User: My target is a PAAR repeat-containing protein from Massilia, possibly just one domain of it. Where does my nanobody sit on it?

Target: MRRHHITLGARTTADGVVTSASSAMSIDGARIALEGDEVSCHGCGATGAIVCTGPRTPERHDGRLVALENDLCACNCATPPRLLPIQRVRYQTVAQDAA

Starting nanobody: EVQLLESGGGEVQPGGSLRLSCAASGFTLSGHLNSWYRQAPGKQREWVSTIFTSGITAYAESVKGRFTISRDNAKNTLYLQMSSLRAEDTAVYYCAAADPDLTGYTYNWAQALKYWGQGTLVTVKP

This is the structural model for those sequences.
């Protein structure tokens, strides 16, 4: 299964937007986001942070995991929103767990 | 058996400081994502801060610059240093720990945050 990298400006399942991307690397002009990067969550009206979860290759930038498709937003939503990619060029191929 | 036990709550004047502690037993905090949440009377539970297994920290906008999360791995204890306290910070504060490798995708914070404390009350006087 493919998990695309999350960049600045990526959206969430709760209509949120990734508002920081602390890496020095970019895909098509948008910086790659890392664990702990900020999300403006419109679903609950609060600022949240990226929580990296699920199977991945542990790619790190300055000791922080690179955020991937379906990583979670820690915010005030009862159900953590999932991150949605806005680019389809770079991804990891990971094993699908039976969850 | 697994426990998280908060302490350090109390009454404080506006602009004051408190340090909350969360002692963990039965598991190692550094192997988990650790968070503080708070709940004021009649309000929904609110995320405050997270420290990741990597040591990076994140904060809700309402506390950024005033609160500092930290972890002492030797004491297996999570801390929240609160300063410049305001009346709106009055709440019961909870520590929680989640497995950083959540195999499968969970959509419910209650399931993702596996361990919770009973809470400690912080009251900021008017």
């Amino acid at each position: 299964m493919r998990r695309h990298h999350i960049t600045l400006g990526a959206r969430t399942t709760a209509d949120g937007v990734v508002t920081s991307a602390s890496s020095a690397m970019s895909i098509d002009g948008a910086r790659i986001a890392l664990e702990g990067d900020e999300v403006s969550c419109h679903g609950c009206g609060a600022t949240g942070a990226i929580v990296c979860t699920g199977p991945r290759t542990p790619e790190r930038h300055d000791g922080r995991l690179v955020a991937l498709e379906n990583d979670l937003c820690a915010c005030n939503c009862a159900t953590p929103p999932r991150l949605l990619p806005i680019q389809r060029v770079r991804y990891q191929t990971v094993a699908q767990d039976a969850a | 058996e697994v426990q998280l036990l908060e302490s350090g709550g109390g009454e404080v004047q506006p602009g004051g400081s408190l340090r909350l502690s969360c002692a963990a037993s039965g598991f190692t905090l550094s192997g988990h994502l650790n968070s503080w949440y708070r709940q004021a009377p009649g309000k929904q539970r609110e995320w405050v801060s997270t420290i990741f297994t990597s040591g990076i920290t994140a904060y809700a906008e309402s506390v950024k610059g005033r609160f500092t999360i930290s972890r002492d791995n030797a004491k297996n204890t999570l801390y929240l240093q609160m300063s410049s306290l305001r009346a709106e910070d009055t709440a019961v504060y909870y520590c929680a720990a989640a497995d950083p490798d959540l195999t499968g995708y969970t959509y419910n914070w209650a399931q993702a945050l596996k361990y919770w404390g009973q809470g400690t009350l912080v009251t900021v006087k008017p």

Reply: It covers target strands that include G48 to V51, plus neighboring loops. Numbering is sequential along each chain, not an antibody scheme. All structures and binding effects here are model predictions, and experiments might show otherwise.

User: Take D to S at position 101 and Y to H at position 105, in the binder's CDR3 loop. Does the modelled complex tighten or loosen?

Reply: D101 has no steady contact, while Y105 rests against target M1, R3 and N70 and hydrogen-bonds to R3. The modelled complex loosens. No reliable pose emerges, but the smaller histidine may fail to span tyrosine's patch.

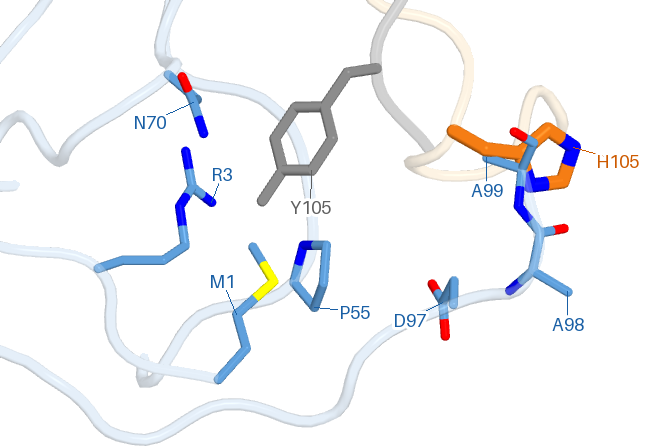
Y to H at position 105 is overlaid on the earlier pose near target M1, R3 and N70, with the old side chain gray, the new orange and target residues blue. In every panel, a dashed line is a polar contact in that particular model; the description keeps to bonds found in a majority of the models.

User: Is binding preserved with F to R at position 52 and I to V at position 56, in CDR2?

Reply: F52 lies against target E35, G36, I50 and V51, and I56 against target R64. No, predicted binding is reduced, and placement is uncertain. Charged arginine may suit phenylalanine's largely nonpolar patch poorly.

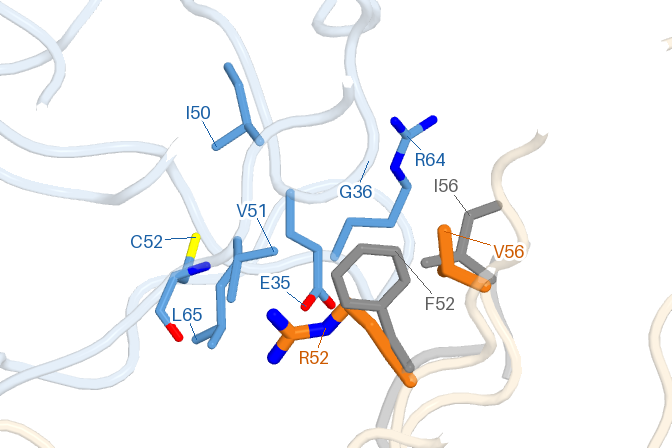
F to R at position 52 and I to V at position 56 are overlaid near target V51 and R64.

User: Briefly, what should I expect from L to D at position 33 and W to M at position 109?

Reply: L33, in CDR1, touches target V51. W109, in CDR3, contacts target A74 and P80, with a backbone hydrogen bond to A78. Expect diminished binding. The pose is unresolved, though a charge beside valine or the missing ring could be responsible.

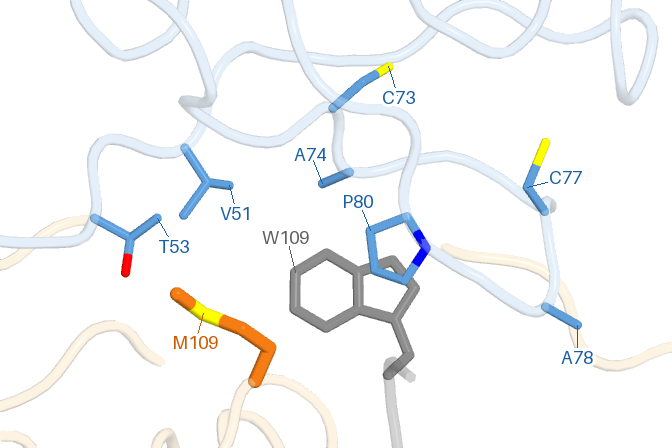
W to M at position 109 is overlaid near target A74 and P80.

User: Which way does binding move with F to H at position 52 and D to G at position 101?

Reply: F52 covers the patch around target V51, and D101 has no regular partner. Downward, the model predicts, with no dependable pose. Histidine may be too polar, or glycine too flexible.

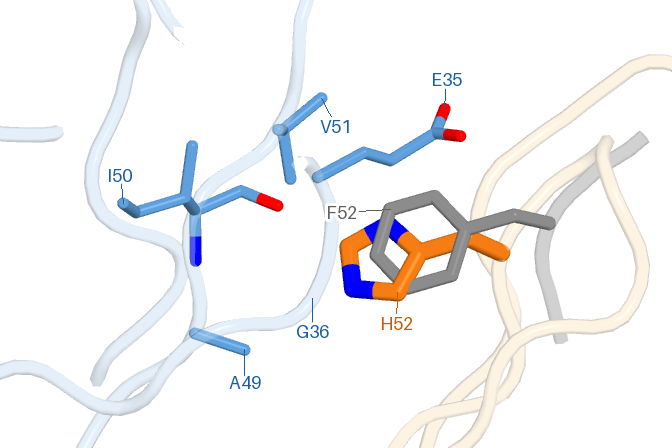
F to H at position 52 appears with target E35 and V51.

User: Do D to E at position 101 and G to D at position 104 tighten or loosen the complex?

Reply: D101 holds nothing steadily, and G104 grazes target T53 and D97. The modelled complex tightens, making this mutant the best design so far and the base for further edits. Neither new residue makes a steady contact, so contacts leave the gain unexplained.

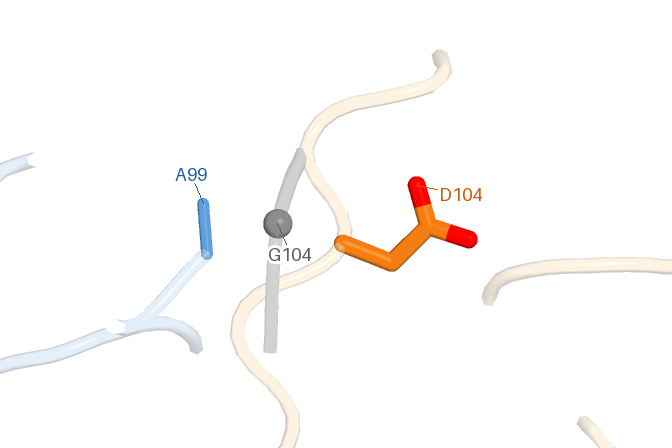
G to D at position 104 appears with target A99.

User: Does binding hold up with T to A at position 103 and L to Y at position 113?

Reply: In CDR3, T103 brushes target G54 and P55, while L113 has no lasting contact. No, predicted binding falls. Without a trustworthy pose, the cause is unclear.

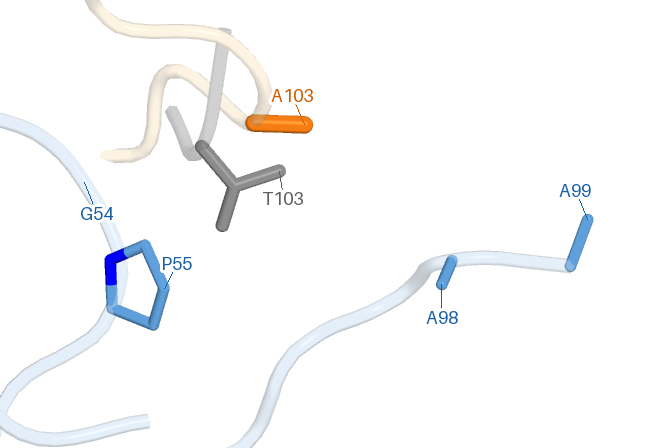
T to A at position 103 appears with target G54 and P55.

User: What is the expected effect of T to F at position 103 alone?

Reply: T103 only skims target G54 and P55. Binding is expected to diminish. The pose is uncertain, but a bulky ring may fit poorly beside that loop.

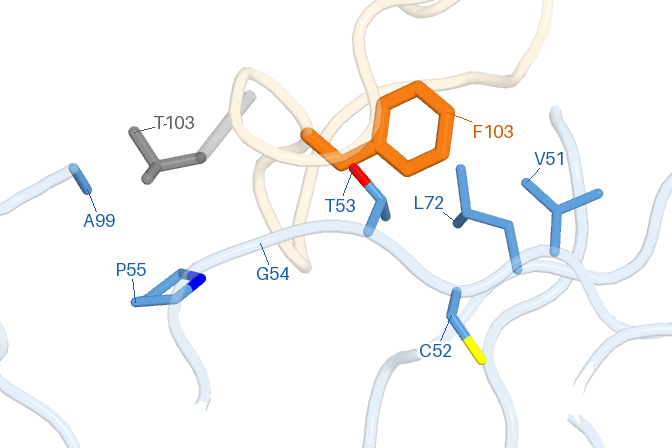
T to F at position 103 is overlaid near target G54 and P55.

User: Which direction for P to F at position 100 and Y to T at position 105?

Reply: P100, in CDR3, grazes target C52, T53 and G54, and Y105 now meets target M1, P55 and N70. Predicted binding goes down, with no settled placement. Losing proline's rigidity or tyrosine's broad surface could explain it.

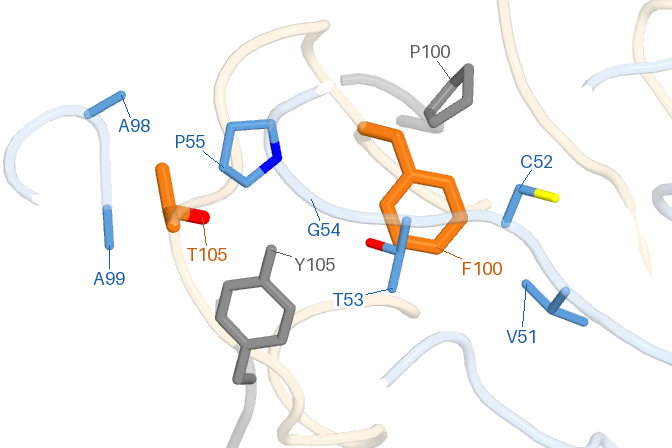
P to F at position 100 and Y to T at position 105 are overlaid near target T53 and P55.

User: Does L to E at position 102 make the complex tighter or looser?

Reply: The backbone of L102 hydrogen-bonds to target T53 and G54. Neither: predicted binding is about the same, and the edit is not kept. E102 only brushes those residues, and binder Y105 leaves target N70, suggesting these contacts are dispensable.

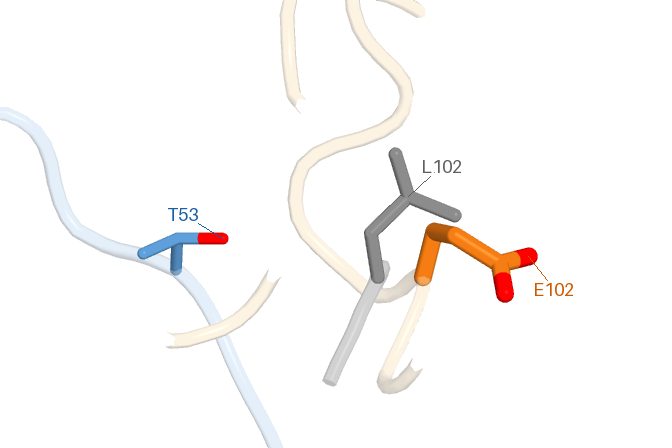
L to E at position 102 appears with target T53.

User: Is binding preserved with F to L at position 52 and Y to K at position 105?

Reply: F52 covers the target's V51 patch, and Y105 its M1, P55 and N70. No, predicted binding drops sharply. No reliable pose remains, perhaps because aromatic contacts vanish from separate patches at once.

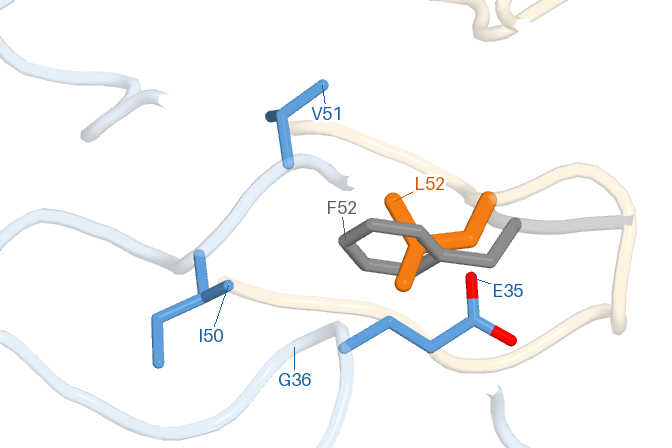
F to L at position 52 appears with target I50 and V51.

User: What should I expect from F to V at position 52 and T to N at position 103?

Reply: F52 sits on that same patch, and T103 skims target G54 and P55. Expect greatly diminished binding. The geometry is uncertain, but valine may be too short to replace the ring.

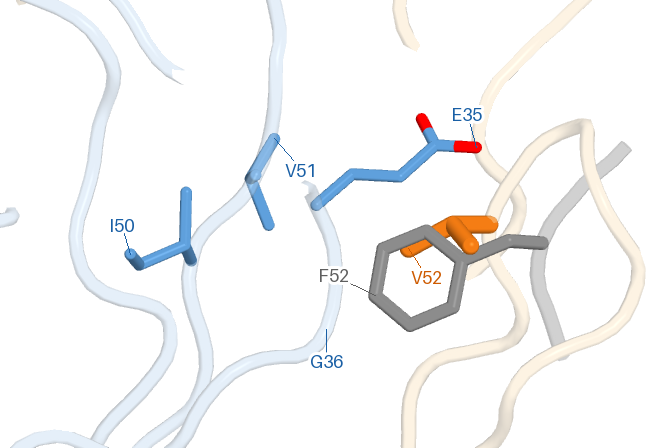
F to V at position 52 appears with target G36 and V51.

User: Which way does binding go with I to E at position 56 and Y to L at position 107?

Reply: I56 leans on target R64, and Y107, in CDR3, currently on target L72 and R82. Steeply downward, by prediction, with no clear pose. Glutamate could in principle pair with arginine, but lost packing at either position may matter more.

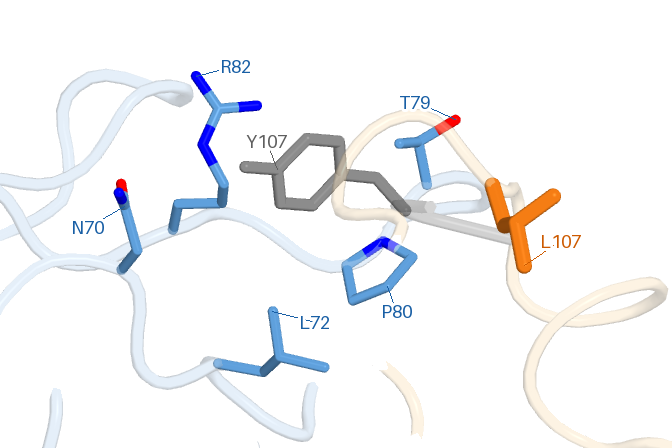
Y to L at position 107 appears with target L72 and R82.

User: Tighter or looser with F to H at position 52 and S to T at position 54?

Reply: Both old residues meet target E35, F52 as part of its patch and S54 through a hydrogen bond. The modelled complex is far looser and cannot be placed reliably. A polar ring or an added methyl may disturb CDR2's fit.

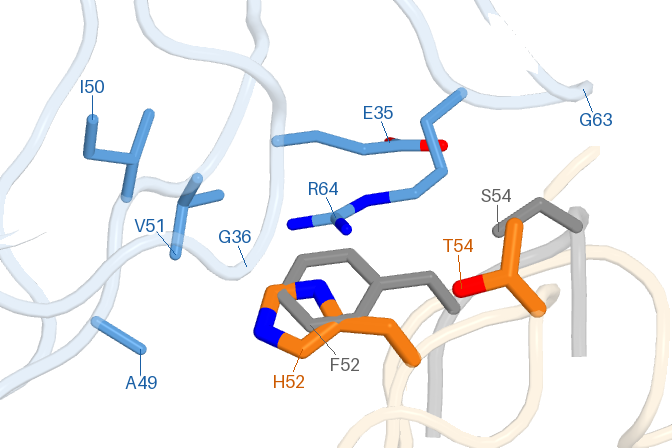
F to H at position 52 and S to T at position 54 appear with target E35 and V51.

User: Is binding preserved with I to T at position 56 and T to A at position 106?

Reply: I56 contacts target R64, while T106 has no steady partner. Predicted binding is preserved and greatly improved, so this mutant becomes the best design so far. T56 still meets R64, A106 grazes target T53 and L72, and binder W109 gains a hydrogen bond to target A78's backbone. Threonine may suit the polar arginine, or alanine may let CDR3 settle; neither is tested alone.

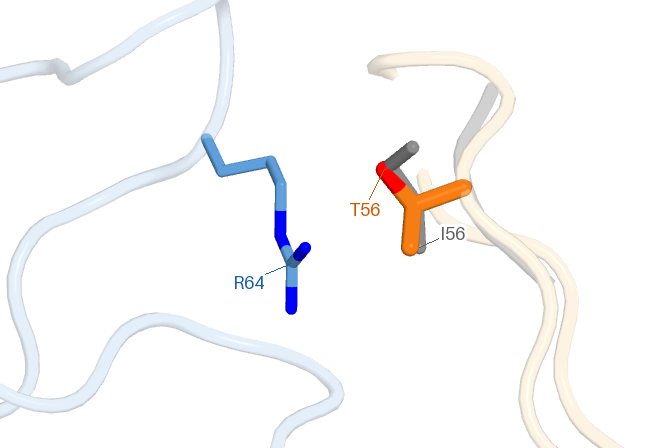
I to T at position 56 appears with target R64.

User: In short, what is expected of A to L at position 112?

Reply: A112, in CDR3, lightly touches target L72. Enhanced binding is expected, and this mutant is now the best design so far. L112 reaches target V51, although binder Y107 loses target R82. The longer side chain probably buries more nonpolar surface.

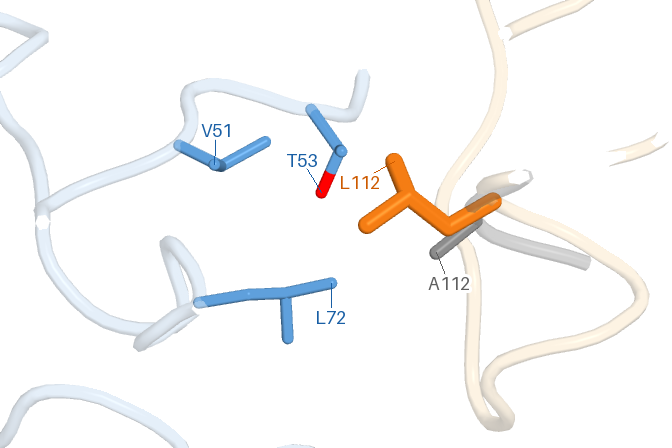
A to L at position 112 appears with target V51 and L72.

User: Which direction for T to K at position 103 and W to F at position 109?

Reply: T103 brushes target G54 and P55. W109 lies against target A74, T79 and P80 and hydrogen-bonds to the backbone of C77 and A78. Predicted binding moves sharply downward. K103 keeps the light contacts, but F109 retains only A74 and P80. Binder Y105 regains target N70, while binder D104 loses a backbone hydrogen bond it had acquired with target G54. Phenylalanine's smaller ring, lacking an NH donor, is a plausible cause.

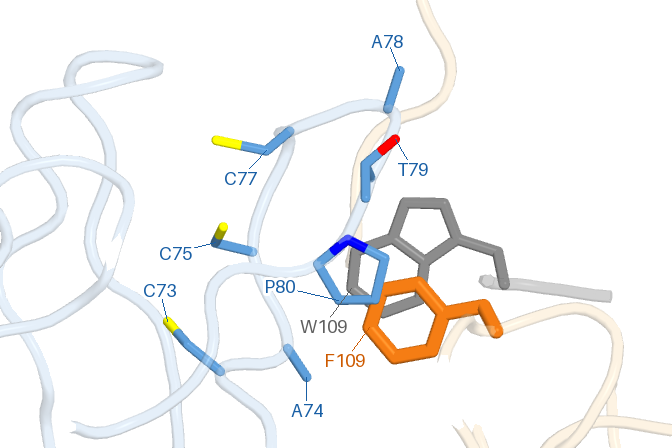
W to F at position 109 appears with target A74, C77, A78 and P80.

User: Do T to S at position 103 and Y to K at position 105 tighten or loosen things?

Reply: T103 skims target G54 and P55, and Y105 now covers both, plus target M1 and R3. The modelled complex loosens greatly. S103 merely grazes target T53, and K105 target D97. Binder D104 and Y107 pick up target P55 and R82 respectively, while binder W109 loses target T79. Lysine probably cannot replace the ring, especially beside positive R3.

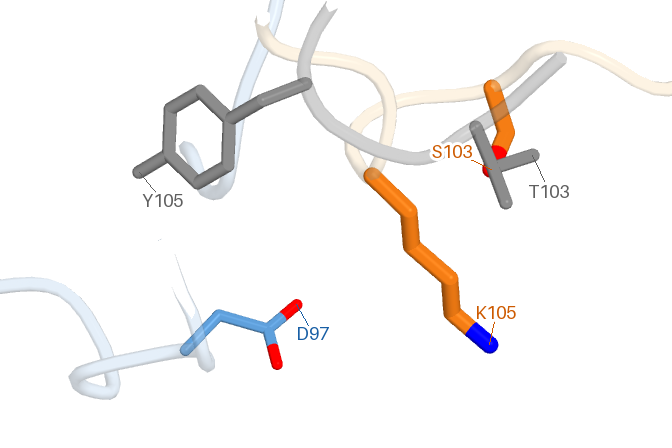
Y to K at position 105 and T to S at position 103 appear with target D97, the old binder overlaid on the new pose.

User: Does binding hold with L to V at position 33?

Reply: L33 rests on target V51. No, predicted binding is reduced. V33 makes no steady contact, and the binder's framework Q44 loses its hydrogen bond to target N76's backbone. Valine seems too short.

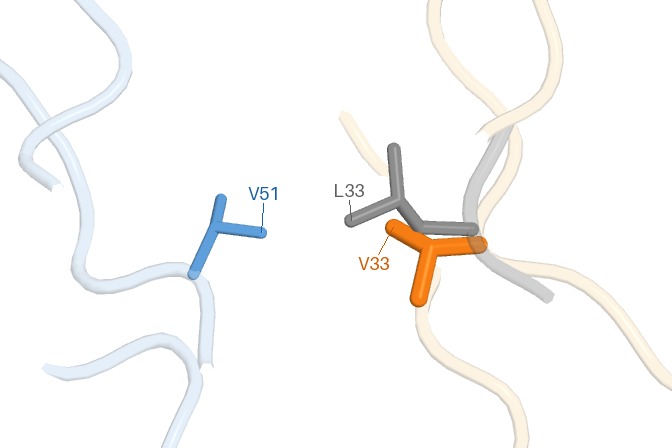
L to V at position 33 appears with target V51.

User: What is the expected effect of A to N at position 106 and N to I at position 108?

Reply: A106 grazes target T53 and L72, and N108 target P80. Expect much weaker binding. N106 has no steady contact, while I108 still brushes P80. Binder D104 and Y105 both lose target G54, and binder L112 loses target V51, suggesting that CDR3 shifts.

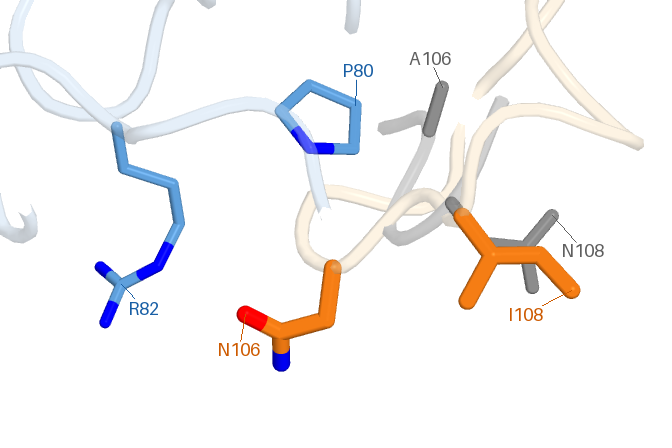
A to N at position 106 and N to I at position 108 appear with target P80 and R82, the old binder overlaid on the new pose.

User: Which design is best overall?

Reply: The mutant combining I to T at position 56, D to E at position 101, G to D at position 104, T to A at position 106 and A to L at position 112. Its interface is confidently modelled, and it is predicted to bind far better than the start.

Its sequence: EVQLLESGGGEVQPGGSLRLSCAASGFTLSGHLNSWYRQAPGKQREWVSTIFTSGTTAYAESVKGRFTISRDNAKNTLYLQMSSLRAEDTAVYYCAAADPELTDYAYNWAQLLKYWGQGTLVTVKP

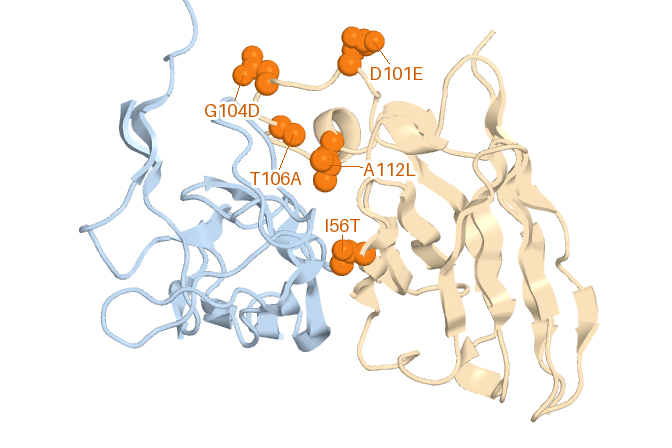
The whole complex shows the target pale blue, the binder pale orange and the side chains changed from the start as orange spheres.

User: What does this target want from a binder?

Reply: The predictions favor nonpolar side chains long enough to reach target V51: binder L33, F52 and L112. They also favor tyrosine at 105 against target M1, R3 and P55, and tryptophan at 109 for packing and hydrogen bonds along target A74 to P80. Single edits support the leucines, whereas the aromatic residues change only in paired edits.

Threonine at 56, against target R64, is favored together with a small alanine at 106, as is the acidic pair at 101 and 104. In the binder's framework, left unedited, W47 covers target G48 and A49, and K64 forms a salt bridge with target E38. Binder position 102 tolerates glutamate. The predictions argue against shortening L33, putting a bulky ring at 103, or trading the aromatic residues at 52, 105 and 109 for smaller or charged ones.